The starting design is a nanobody against a Tsi6 domain-containing protein from Pseudomonas. All structures and outcomes here are in silico predictions, and none has been measured.

Target sequence: MITIRSTQMDALQRERYLKYARRLVPEVQNSCSVMVQAETENTLLEKILLNLQQAEQYGLFEDRHTKVFVECCFLLGADFHLQPDINKVLNSEGLTADMKVFQMLKKIDASFI

Starting nanobody: QVQLQESGGGSVQAGGSLTLSCAASGYDFPDSSTGWFRQAPGKENEGVAAIYTRKSKITYADSVKGRFTISRDNAKDTVYLRMNSLKPEDTAIYYCASINVNIRSYTLSFYWGQGTQVTVSS

Folding the sequences together gives this model.
């Protein structure tokens, strides 16, 4: 059961996510071009919102961390973060968000297929 | 500006072979990793093969291991994908991409070619 306070905070957080996700749409269309060329703006927005929620579950909240996480989802697949080596890094309680993204990208640079 | 030009696509019967080429221009090609990706109609883009400049490493998707071979000719700034024992399931538009990861700036960039069609008939 969502509480009244939780519902008000959820709505505020959704509004912030939506504003950010809308800004990301043209950026993703540019940076992920071939991978998203068949997406409508609405389907792209929906996918970006899901990707942002997943990034938050890994402790990634800042734009510079979430943008590249979202881009990885489109460029490498929506489940790229479930690959064992990457998932271990993203779930590490001993790493800051910066170190998570650094280590994630290091693993991608070494093997993206 | 990086420009990639795929060539070598076409139609072939199942069991046949094709070799795709990805020629780069206007860029320092040996410093970038190159990947081949494919997209069948109505399906998501999937990675096929990659050659990694920094590690002298090659990877393949499981679905093509033993049938496809990626190679690089730095003198011609060209990456090749030799495709043997082709199956109807290999029918797709094949894209090459130059992949750059800048870990310090948190940037992942793909520079794509225009794509080349491969059609494998049964």

Numbering is sequential along each chain and follows no antibody scheme. The binder's CDR3 lies across a helical surface that includes target L75, D98, V101, F102 and L105. CDR2 meets the target's C-terminal tail, A110 to I113, where target F112 sits among binder S33, F37, A50, Y52 and I99. Framework residues N45, Y95 and W112 contact a patch made of target V34, M35 and Q37.

Each step mutates the best design so far, the incumbent, and its mutations are discarded unless noted as kept.

## Step 1: Y52N/R54K

In CDR2, Y52 packs against target A110, S111 and F112 and hydrogen-bonds to the backbone of F112 and I113, while R54 has no stable contact. With Y52N/R54K applied, binding is presumably reduced. N52 only grazes target D109, and K54 stays unengaged. The likelier cause is that asparagine is too short to replace the ring and hydroxyl holding the tail.

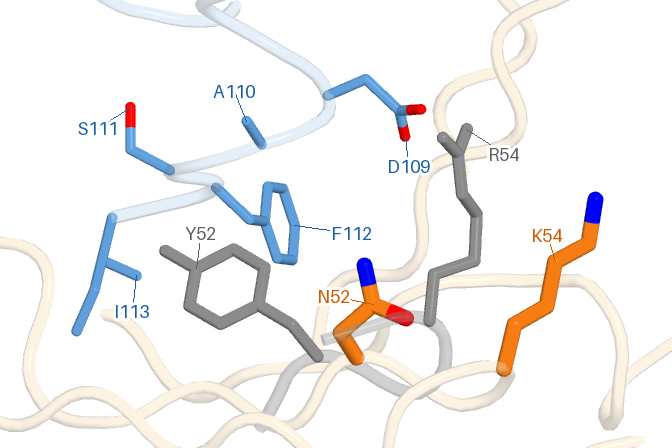
Y52N/R54K near target D109 to I113, with old side chains in gray, new ones in orange and target residues in blue. Each close-up shows one of several predicted models, with close polar atoms joined by dashes; only those that persist from model to model count as bonds in the text.

## Step 2: I103F/L108I

In CDR3, I103 rests on target F102, L105 and K106, and L108 on target C72 and L75. I103F/L108I is expected to weaken binding. Both positions keep their partners, with F103 adding target D109 and I108 adding target V68. The contacts do not explain the decline.

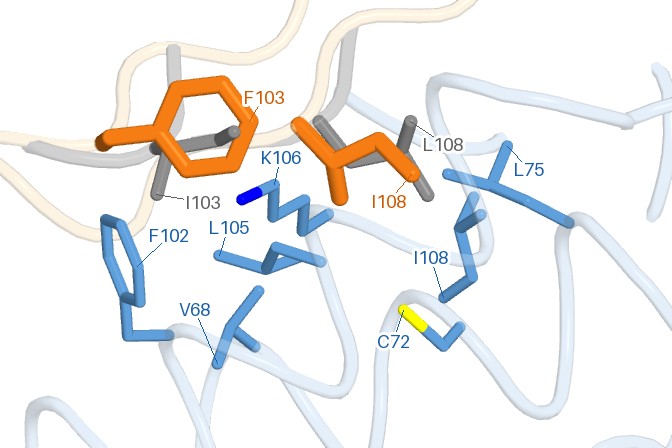
I103F/L108I with target V68, C72, L75, F102, L105 and K106.

## Step 3: Y106N

Y106 of CDR3 lies against target R64, H65, D98, V101 and L105 and hydrogen-bonds to D98, including its backbone. The Y106N mutant should bind far less avidly than the incumbent. N106 keeps the backbone bond and touches target F102 but gives up the other packing, and binder I103 loses target L105 and K106. A small polar residue probably leaves too much of this partly hydrophobic surface uncovered.

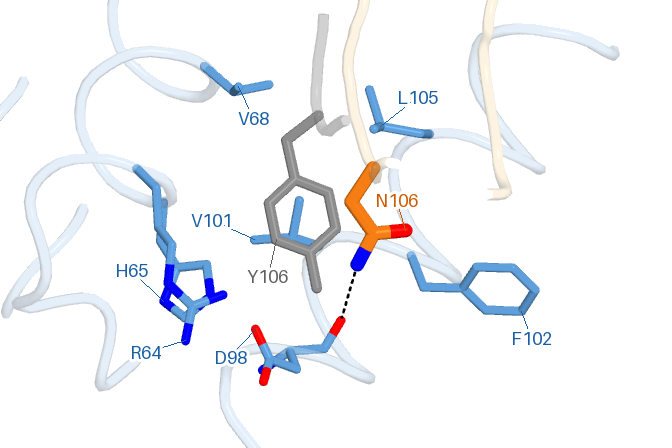
Y106N with target R64, H65, D98, V101, F102 and L105.

## Step 4: R54N/T59L/Y106H/L108A

In CDR2, R54 is free and T59 brushes target S111 and I113. In CDR3, Y106 covers the site around target D98 and L108 meets target C72 and L75. In this model, R54N/T59L/Y106H/L108A appears to leave the binder much worse at binding. No reliable pose emerges, so new contacts cannot be assigned. Reduced hydrophobic bulk at 106 and 108 is one possible cause.

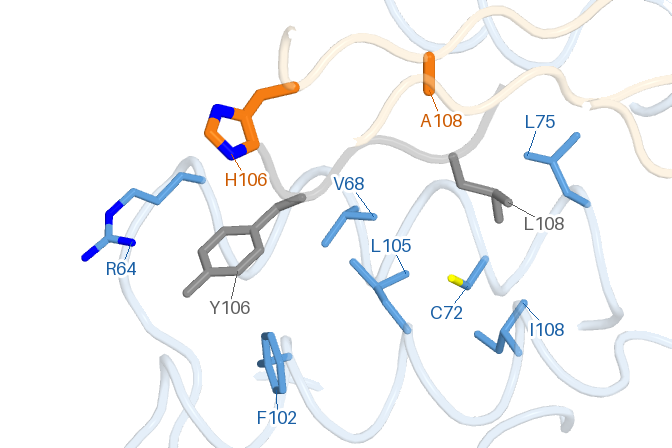
Y106H and L108A laid onto the earlier design's pose, near target R64, V68, C72, L75 and L105.

## Step 5: Y52H/Y106M/L108Y/F110N

Binder Y52 holds the target's tail, Y106 spans target R64 to L105, and L108 and F110 share target L75. For Y52H/Y106M/L108Y/F110N, predicted binding gets much worse. The model cannot place this variant with confidence. Both tyrosines and their hydrogen bonds go at once, which may contribute, but no single mutation can be blamed.

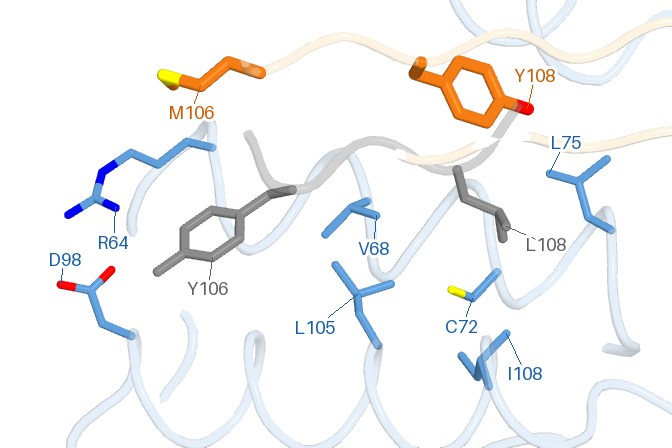
Y106M and L108Y laid onto the earlier design's pose, near target R64, V68, C72, L75, D98 and L105.

## Step 6: V101K

The binder's V101, in CDR3, packs against target L105 and D109. The computed effect of V101K on binding is strongly negative. K101 hydrogen-bonds to the backbone of target L105, but the packing disappears and no salt bridge forms with D109. Binder S33 and Y52 also lose their packing with target F112. A long, charged side chain seems to fit poorly here and to disturb the nearby grip on the tail.

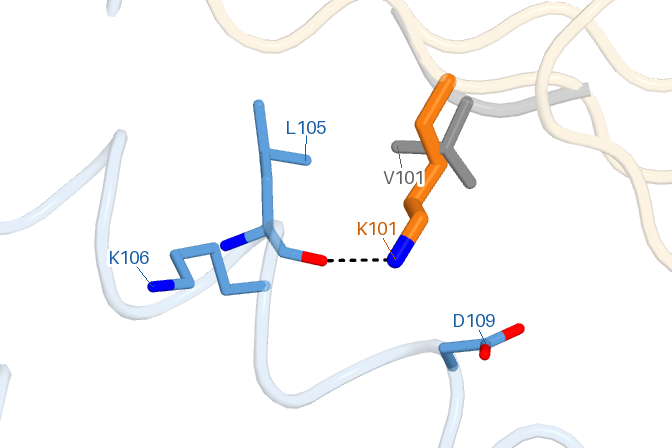
V101K with target L105, K106 and D109.

## Step 7: F110V

F110, late in CDR3, contacts target L75. With F110V applied, binding is presumably enhanced, and the mutation is kept. V110 itself only brushes target S31. Binder L108 moves from target C72 and L75 toward V68, Y106 gains target F102, and framework Q39 hydrogen-bonds to target Q37. Removing the bulky ring may let the surrounding residues settle more favorably.

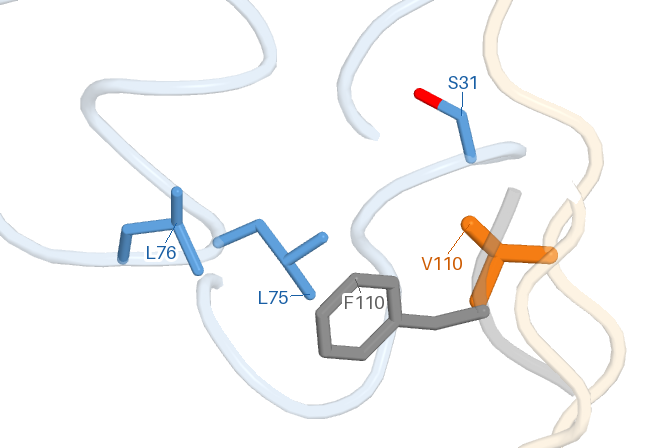
F110V with target S31, L75 and L76.

## Step 8: T59V

In the new incumbent, T59 of CDR2 hydrogen-bonds to the backbone of target I113. T59V is expected to weaken binding. V59 packs against I113 without that bond, while binder S33 loses target F112 and L108 loses target E71. Valine nearly matches threonine in shape, so the missing hydroxyl is the likely reason.

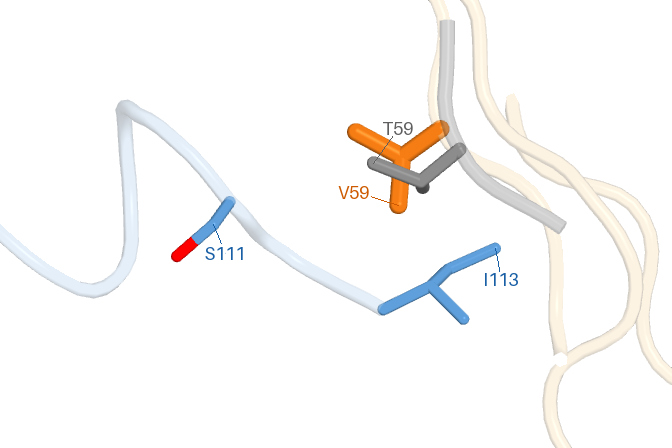
T59V with target S111 and I113.

## Step 9: V101S/N102I/Y106F/L108Q

Within CDR3, V101 touches target L105 and D109, N102 grazes L105, Y106 hydrogen-bonds to target D98, and L108 lies on target V68 and E71. The V101S/N102I/Y106F/L108Q mutant should bind far less avidly than the incumbent. Its pose is too uncertain for contacts to be read. Turning two aliphatic contact residues polar may be responsible, though the four changes cannot be separated.

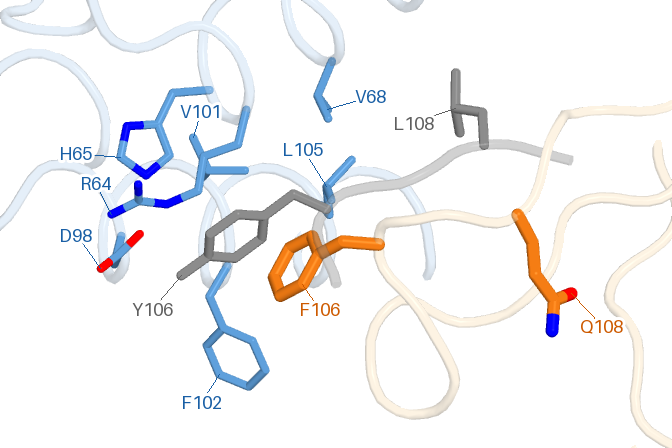
Y106F and L108Q with target R64, H65, V68, D98, F102 and L105.

## Step 10: K55D/I99V/I103L/L108N

K55 of CDR2 has no lasting contact. In CDR3, I99 meets target F112, I103 meets target F102 and L105, and L108 meets target V68 and E71. In this model, K55D/I99V/I103L/L108N appears to leave the binder much worse at binding. No dependable pose is found. The charge reversal and the thinner hydrophobic packing are both candidate explanations.

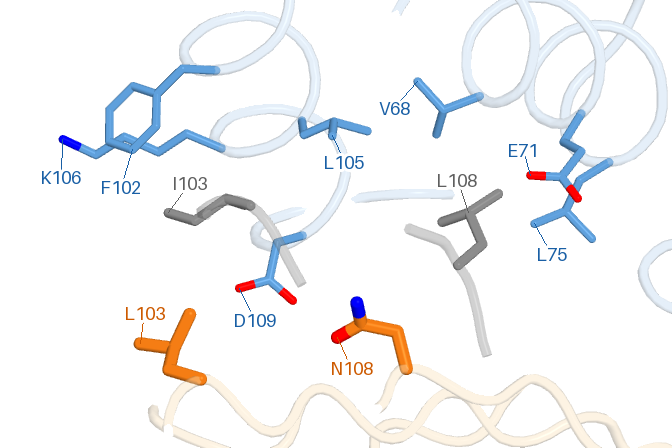
L108N and I103L laid onto the earlier design's pose, near target V68, E71, F102 and L105.

## Step 11: Y52G/I99L/V101I/L108P

Binder Y52 and I99 both contact target F112, V101 sits on target L105 and D109, and L108 on target V68 and E71. For Y52G/I99L/V101I/L108P, predicted binding falls sharply. L99 retains target F112, I101 packs against target L105 and I108, and P108 keeps V68, but G52 only skims D109. The lost hold on the tail is the most evident defect, and proline may also strain CDR3.

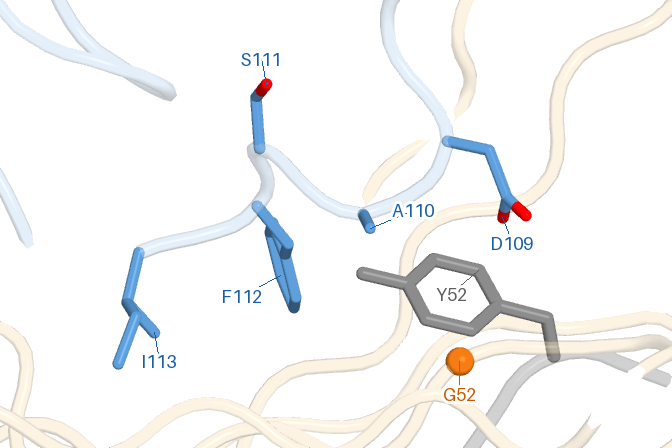
Y52G with target D109, A110, S111, F112 and I113.

## Step 12: I103R

Binder I103 covers target F102 and L105. The computed effect of I103R on binding is roughly neutral, so the incumbent stands. R103 keeps both contacts and adds target K106, though this brings like charges together, and binder Y106 loses its bond to the backbone of target D98. Arginine's aliphatic stem probably stands in for isoleucine, with gains and costs about even.

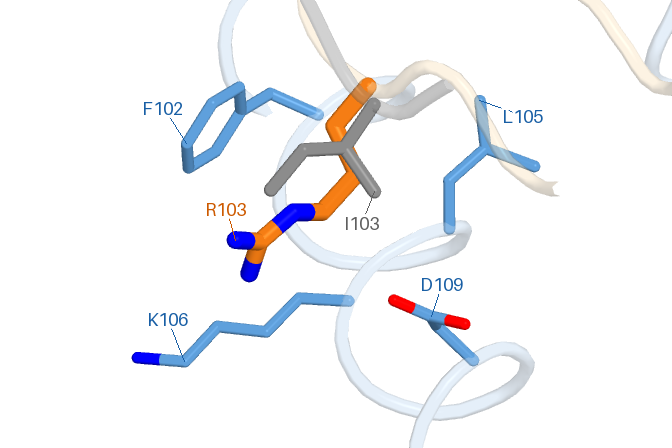
I103R with target F102, L105, K106 and D109.

## Step 13: T59R/V101H/I103E/L108N

Binder T59 bonds to the backbone of target I113, V101 and I103 share target L105, and L108 touches target V68 and E71. With T59R/V101H/I103E/L108N applied, binding is presumably much reduced. The pose shifts: R59 merely packs against I113, H101 meets target L105 and K106, and N108 moves to target F102 and L105. E103 forms a salt bridge with K106, which apparently cannot offset the lost hydrogen bond and a more polar CDR3.

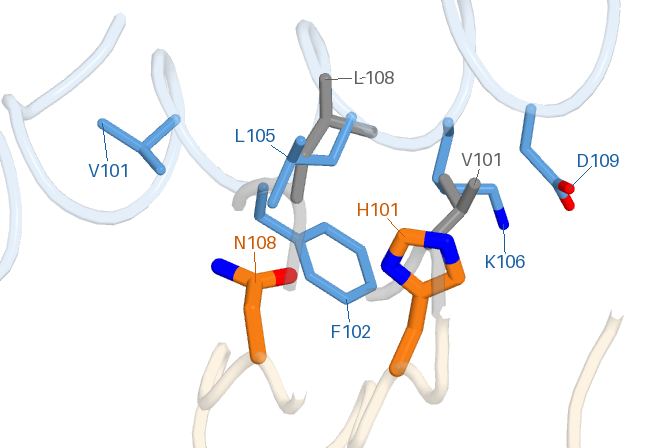
L108N and V101H, with the old binder laid onto the new pose, near target F102, L105, K106 and D109.

## Step 14: V101I/Y106L

Binder V101 contacts target L105 and D109. Binder Y106 packs against target R64, H65, D98, V101, F102 and L105 and hydrogen-bonds to D98. V101I/Y106L is expected to improve binding, and both mutations are carried forward.

I101 adds target I108, while L106 keeps only the hydrophobic trio of target V101, F102 and L105. Elsewhere, binder R54 forms a salt bridge with target D109, and binder F37 and L108 reach target L75. Read alongside Y106N, this suggests that nonpolar cover matters more at 106 than bonding to D98, though neither mutation is tested alone.

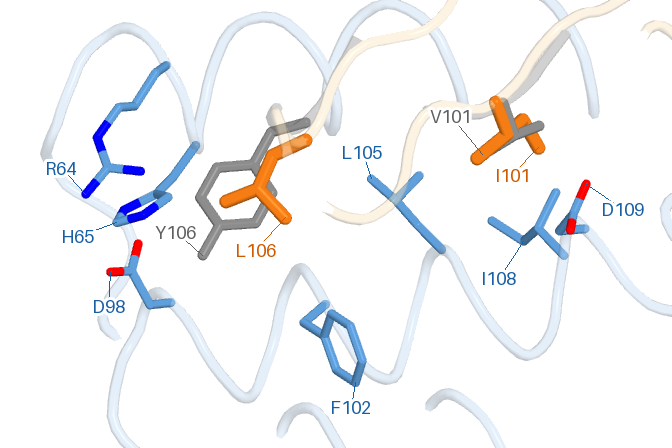
Y106L and V101I with target R64, H65, D98, F102, L105, I108 and D109.

## Step 15: S33T/I99L/N102D/I103Y

S33 of CDR1 and I99 of CDR3 touch target F112, binder N102 is unengaged, and I103 lies on target F102 and L105. The S33T/I99L/N102D/I103Y mutant should bind more avidly than the incumbent, and replaces it.

T33 and L99 both retain target F112, and L99 adds target I108. Y103 packs against target F102, L105 and K106, while D102 makes no stable contact. Both T33 and Y103 hydrogen-bond to target D109. Supplying this carboxylate with hydroxyl partners while extending the packing plausibly explains the gain, which belongs to the set as a whole.

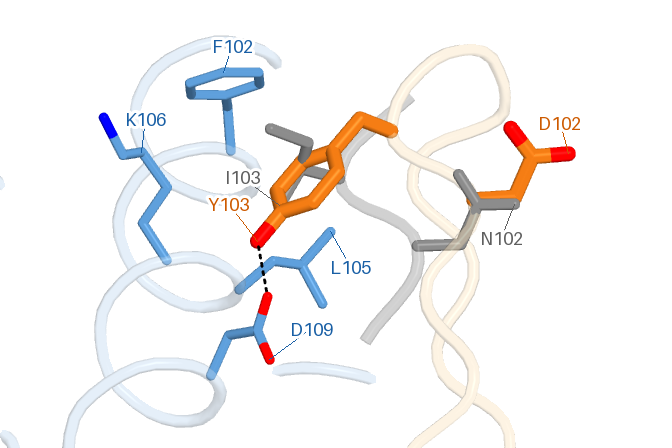
I103Y and N102D with target F102, L105, K106 and D109.

## Step 16: T33Y/L99V/L106Y/T107N

Binder T33 bonds to target D109 and, like L99, packs against F112. L106 covers target D98, V101, F102 and L105, and T107 grazes L105. In this model, T33Y/L99V/L106Y/T107N appears to leave the binder much worse at binding. Y33 loses the hydrogen bond and F112, V99 hardly reaches F112, and N107 only brushes target K67. Because Y106 still packs broadly, the fault more likely lies around the tail, where binder Y52 also loses target A110 and S111.

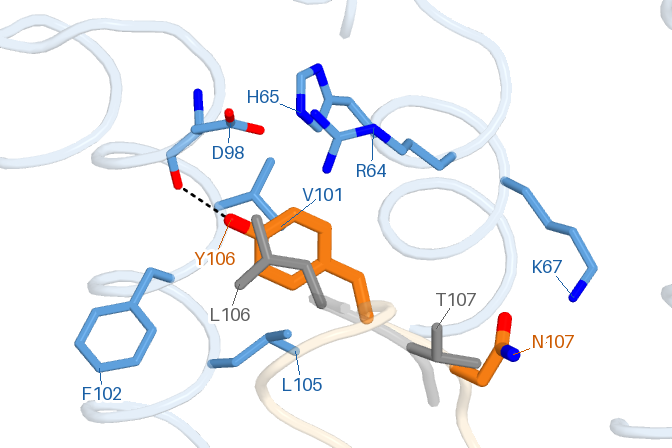
L106Y and T107N with target R64, H65, K67, D98, V101, F102 and L105.

## Step 17: T33G

Binder T33 hydrogen-bonds to target D109 and packs against F112. For T33G, predicted binding gets worse. G33 scarcely contacts F112 and has no hydroxyl to offer D109, while binder A97 loses target F112 and L99 loses target I108. This lone change suggests that a small hydroxyl-bearing side chain both satisfies the aspartate and supports the packing nearby.

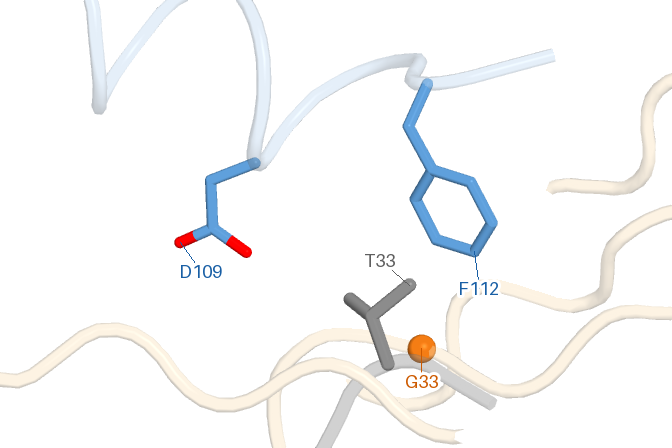
T33G with target D109 and F112.

## Step 18: Y52I/R54M/Y103D/L108I

Binder Y52 engages target D109 through I113, R54 forms a salt bridge with D109, and Y103 hydrogen-bonds to D109 while covering target F102, L105 and K106. Binder L108 makes only glancing contacts. The computed effect of Y52I/R54M/Y103D/L108I is strongly negative. I52 keeps only target A110, M54 is unengaged, and I108 meets target V68. D103 retains target F102 and pairs with K106, probably too little to repay the lost bonds to D109 and the tail.

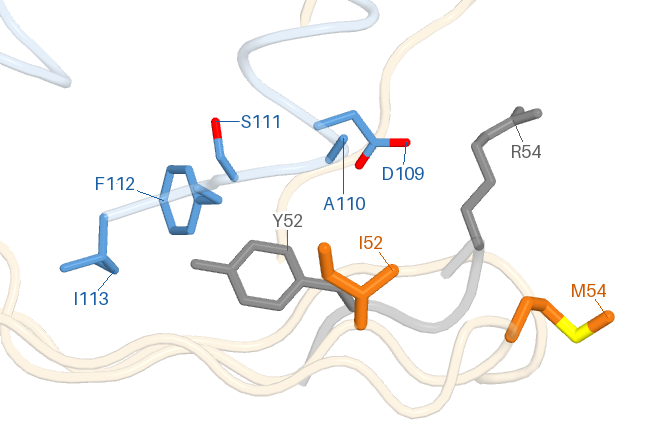
Y52I and R54M with target D109, A110, S111, F112 and I113.

## Step 19: Y52I/R54G

Binder Y52 packs along the tail and bonds to its backbone, and R54 pairs with target D109. With Y52I/R54G applied, binding is presumably reduced. I52 touches only target A110, G54 has no stable partner, and binder K57 loses its bond to the A110 backbone. The loss of these polar contacts likely accounts for the decline. It is milder than in step 18, hinting that the CDR3 mutations there add to the cost.

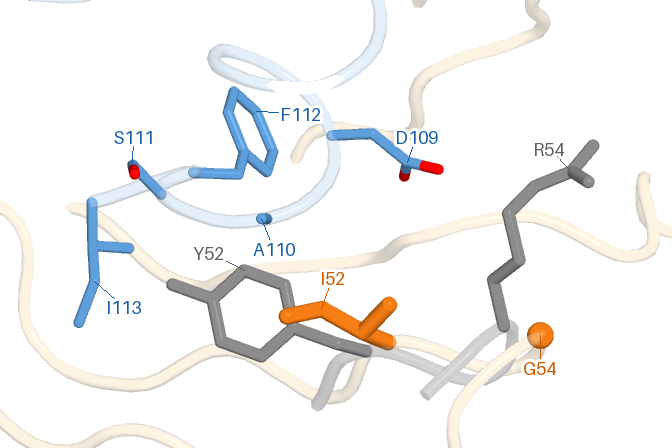
Y52I/R54G with target D109, A110, S111, F112 and I113.

## Final design and target preferences

The best design is that of step 15, carrying S33T/I99L/V101I/N102D/I103Y/Y106L/F110V. It is predicted to bind far better than the starting design, with a confidently modelled interface.

Final nanobody: QVQLQESGGGSVQAGGSLTLSCAASGYDFPDSTTGWFRQAPGKENEGVAAIYTRKSKITYADSVKGRFTISRDNAKDTVYLRMNSLKPEDTAIYYCASLNIDYRSLTLSVYWGQGTQVTVSS

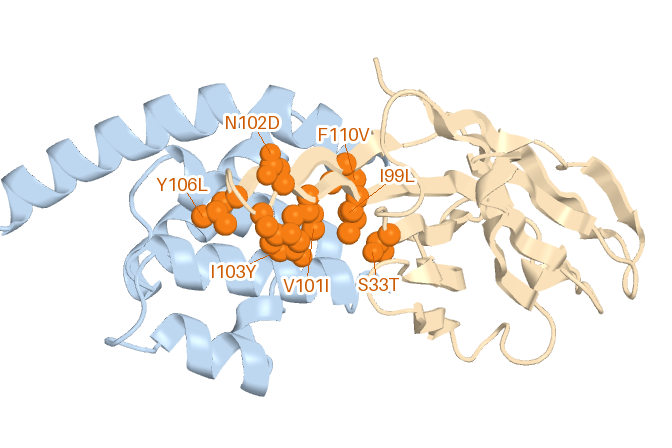
The whole final complex, with the target in pale blue, the binder in pale orange and the side chains that differ from the start as orange spheres.

The predictions favor a binder that encloses the target's C-terminal tail. Target F112 is surrounded by binder T33, F37, Y52, A97 and L99, and the tail's backbone is hydrogen-bonded by binder Y52, K57 and T59. Every variant lacking Y52 fares worse, although each carries other mutations. Single changes support threonine over valine at 59 and over glycine at 33. Target D109 is best served by the hydroxyls of binder T33 and Y103 and the charge of R54.

Along the helix bearing target V101, F102, L105 and I108, the predictions favor aliphatic residues at binder 99, 101 and 106. Position 103 suits a side chain that can cover target F102 and L105, and tolerates even arginine. Valine is preferred to phenylalanine at binder 110, while framework Q39, N45, Y95 and W112 hold the patch from target S31 to Q37.

The predictions disfavor lysine at binder 101, asparagine at 106 and removal of the side chains that bond to the tail. Acidic residues at 103 and polar ones at 108 appear only in much poorer combinations, so they warrant caution, even where an acid gains a salt bridge to target K106.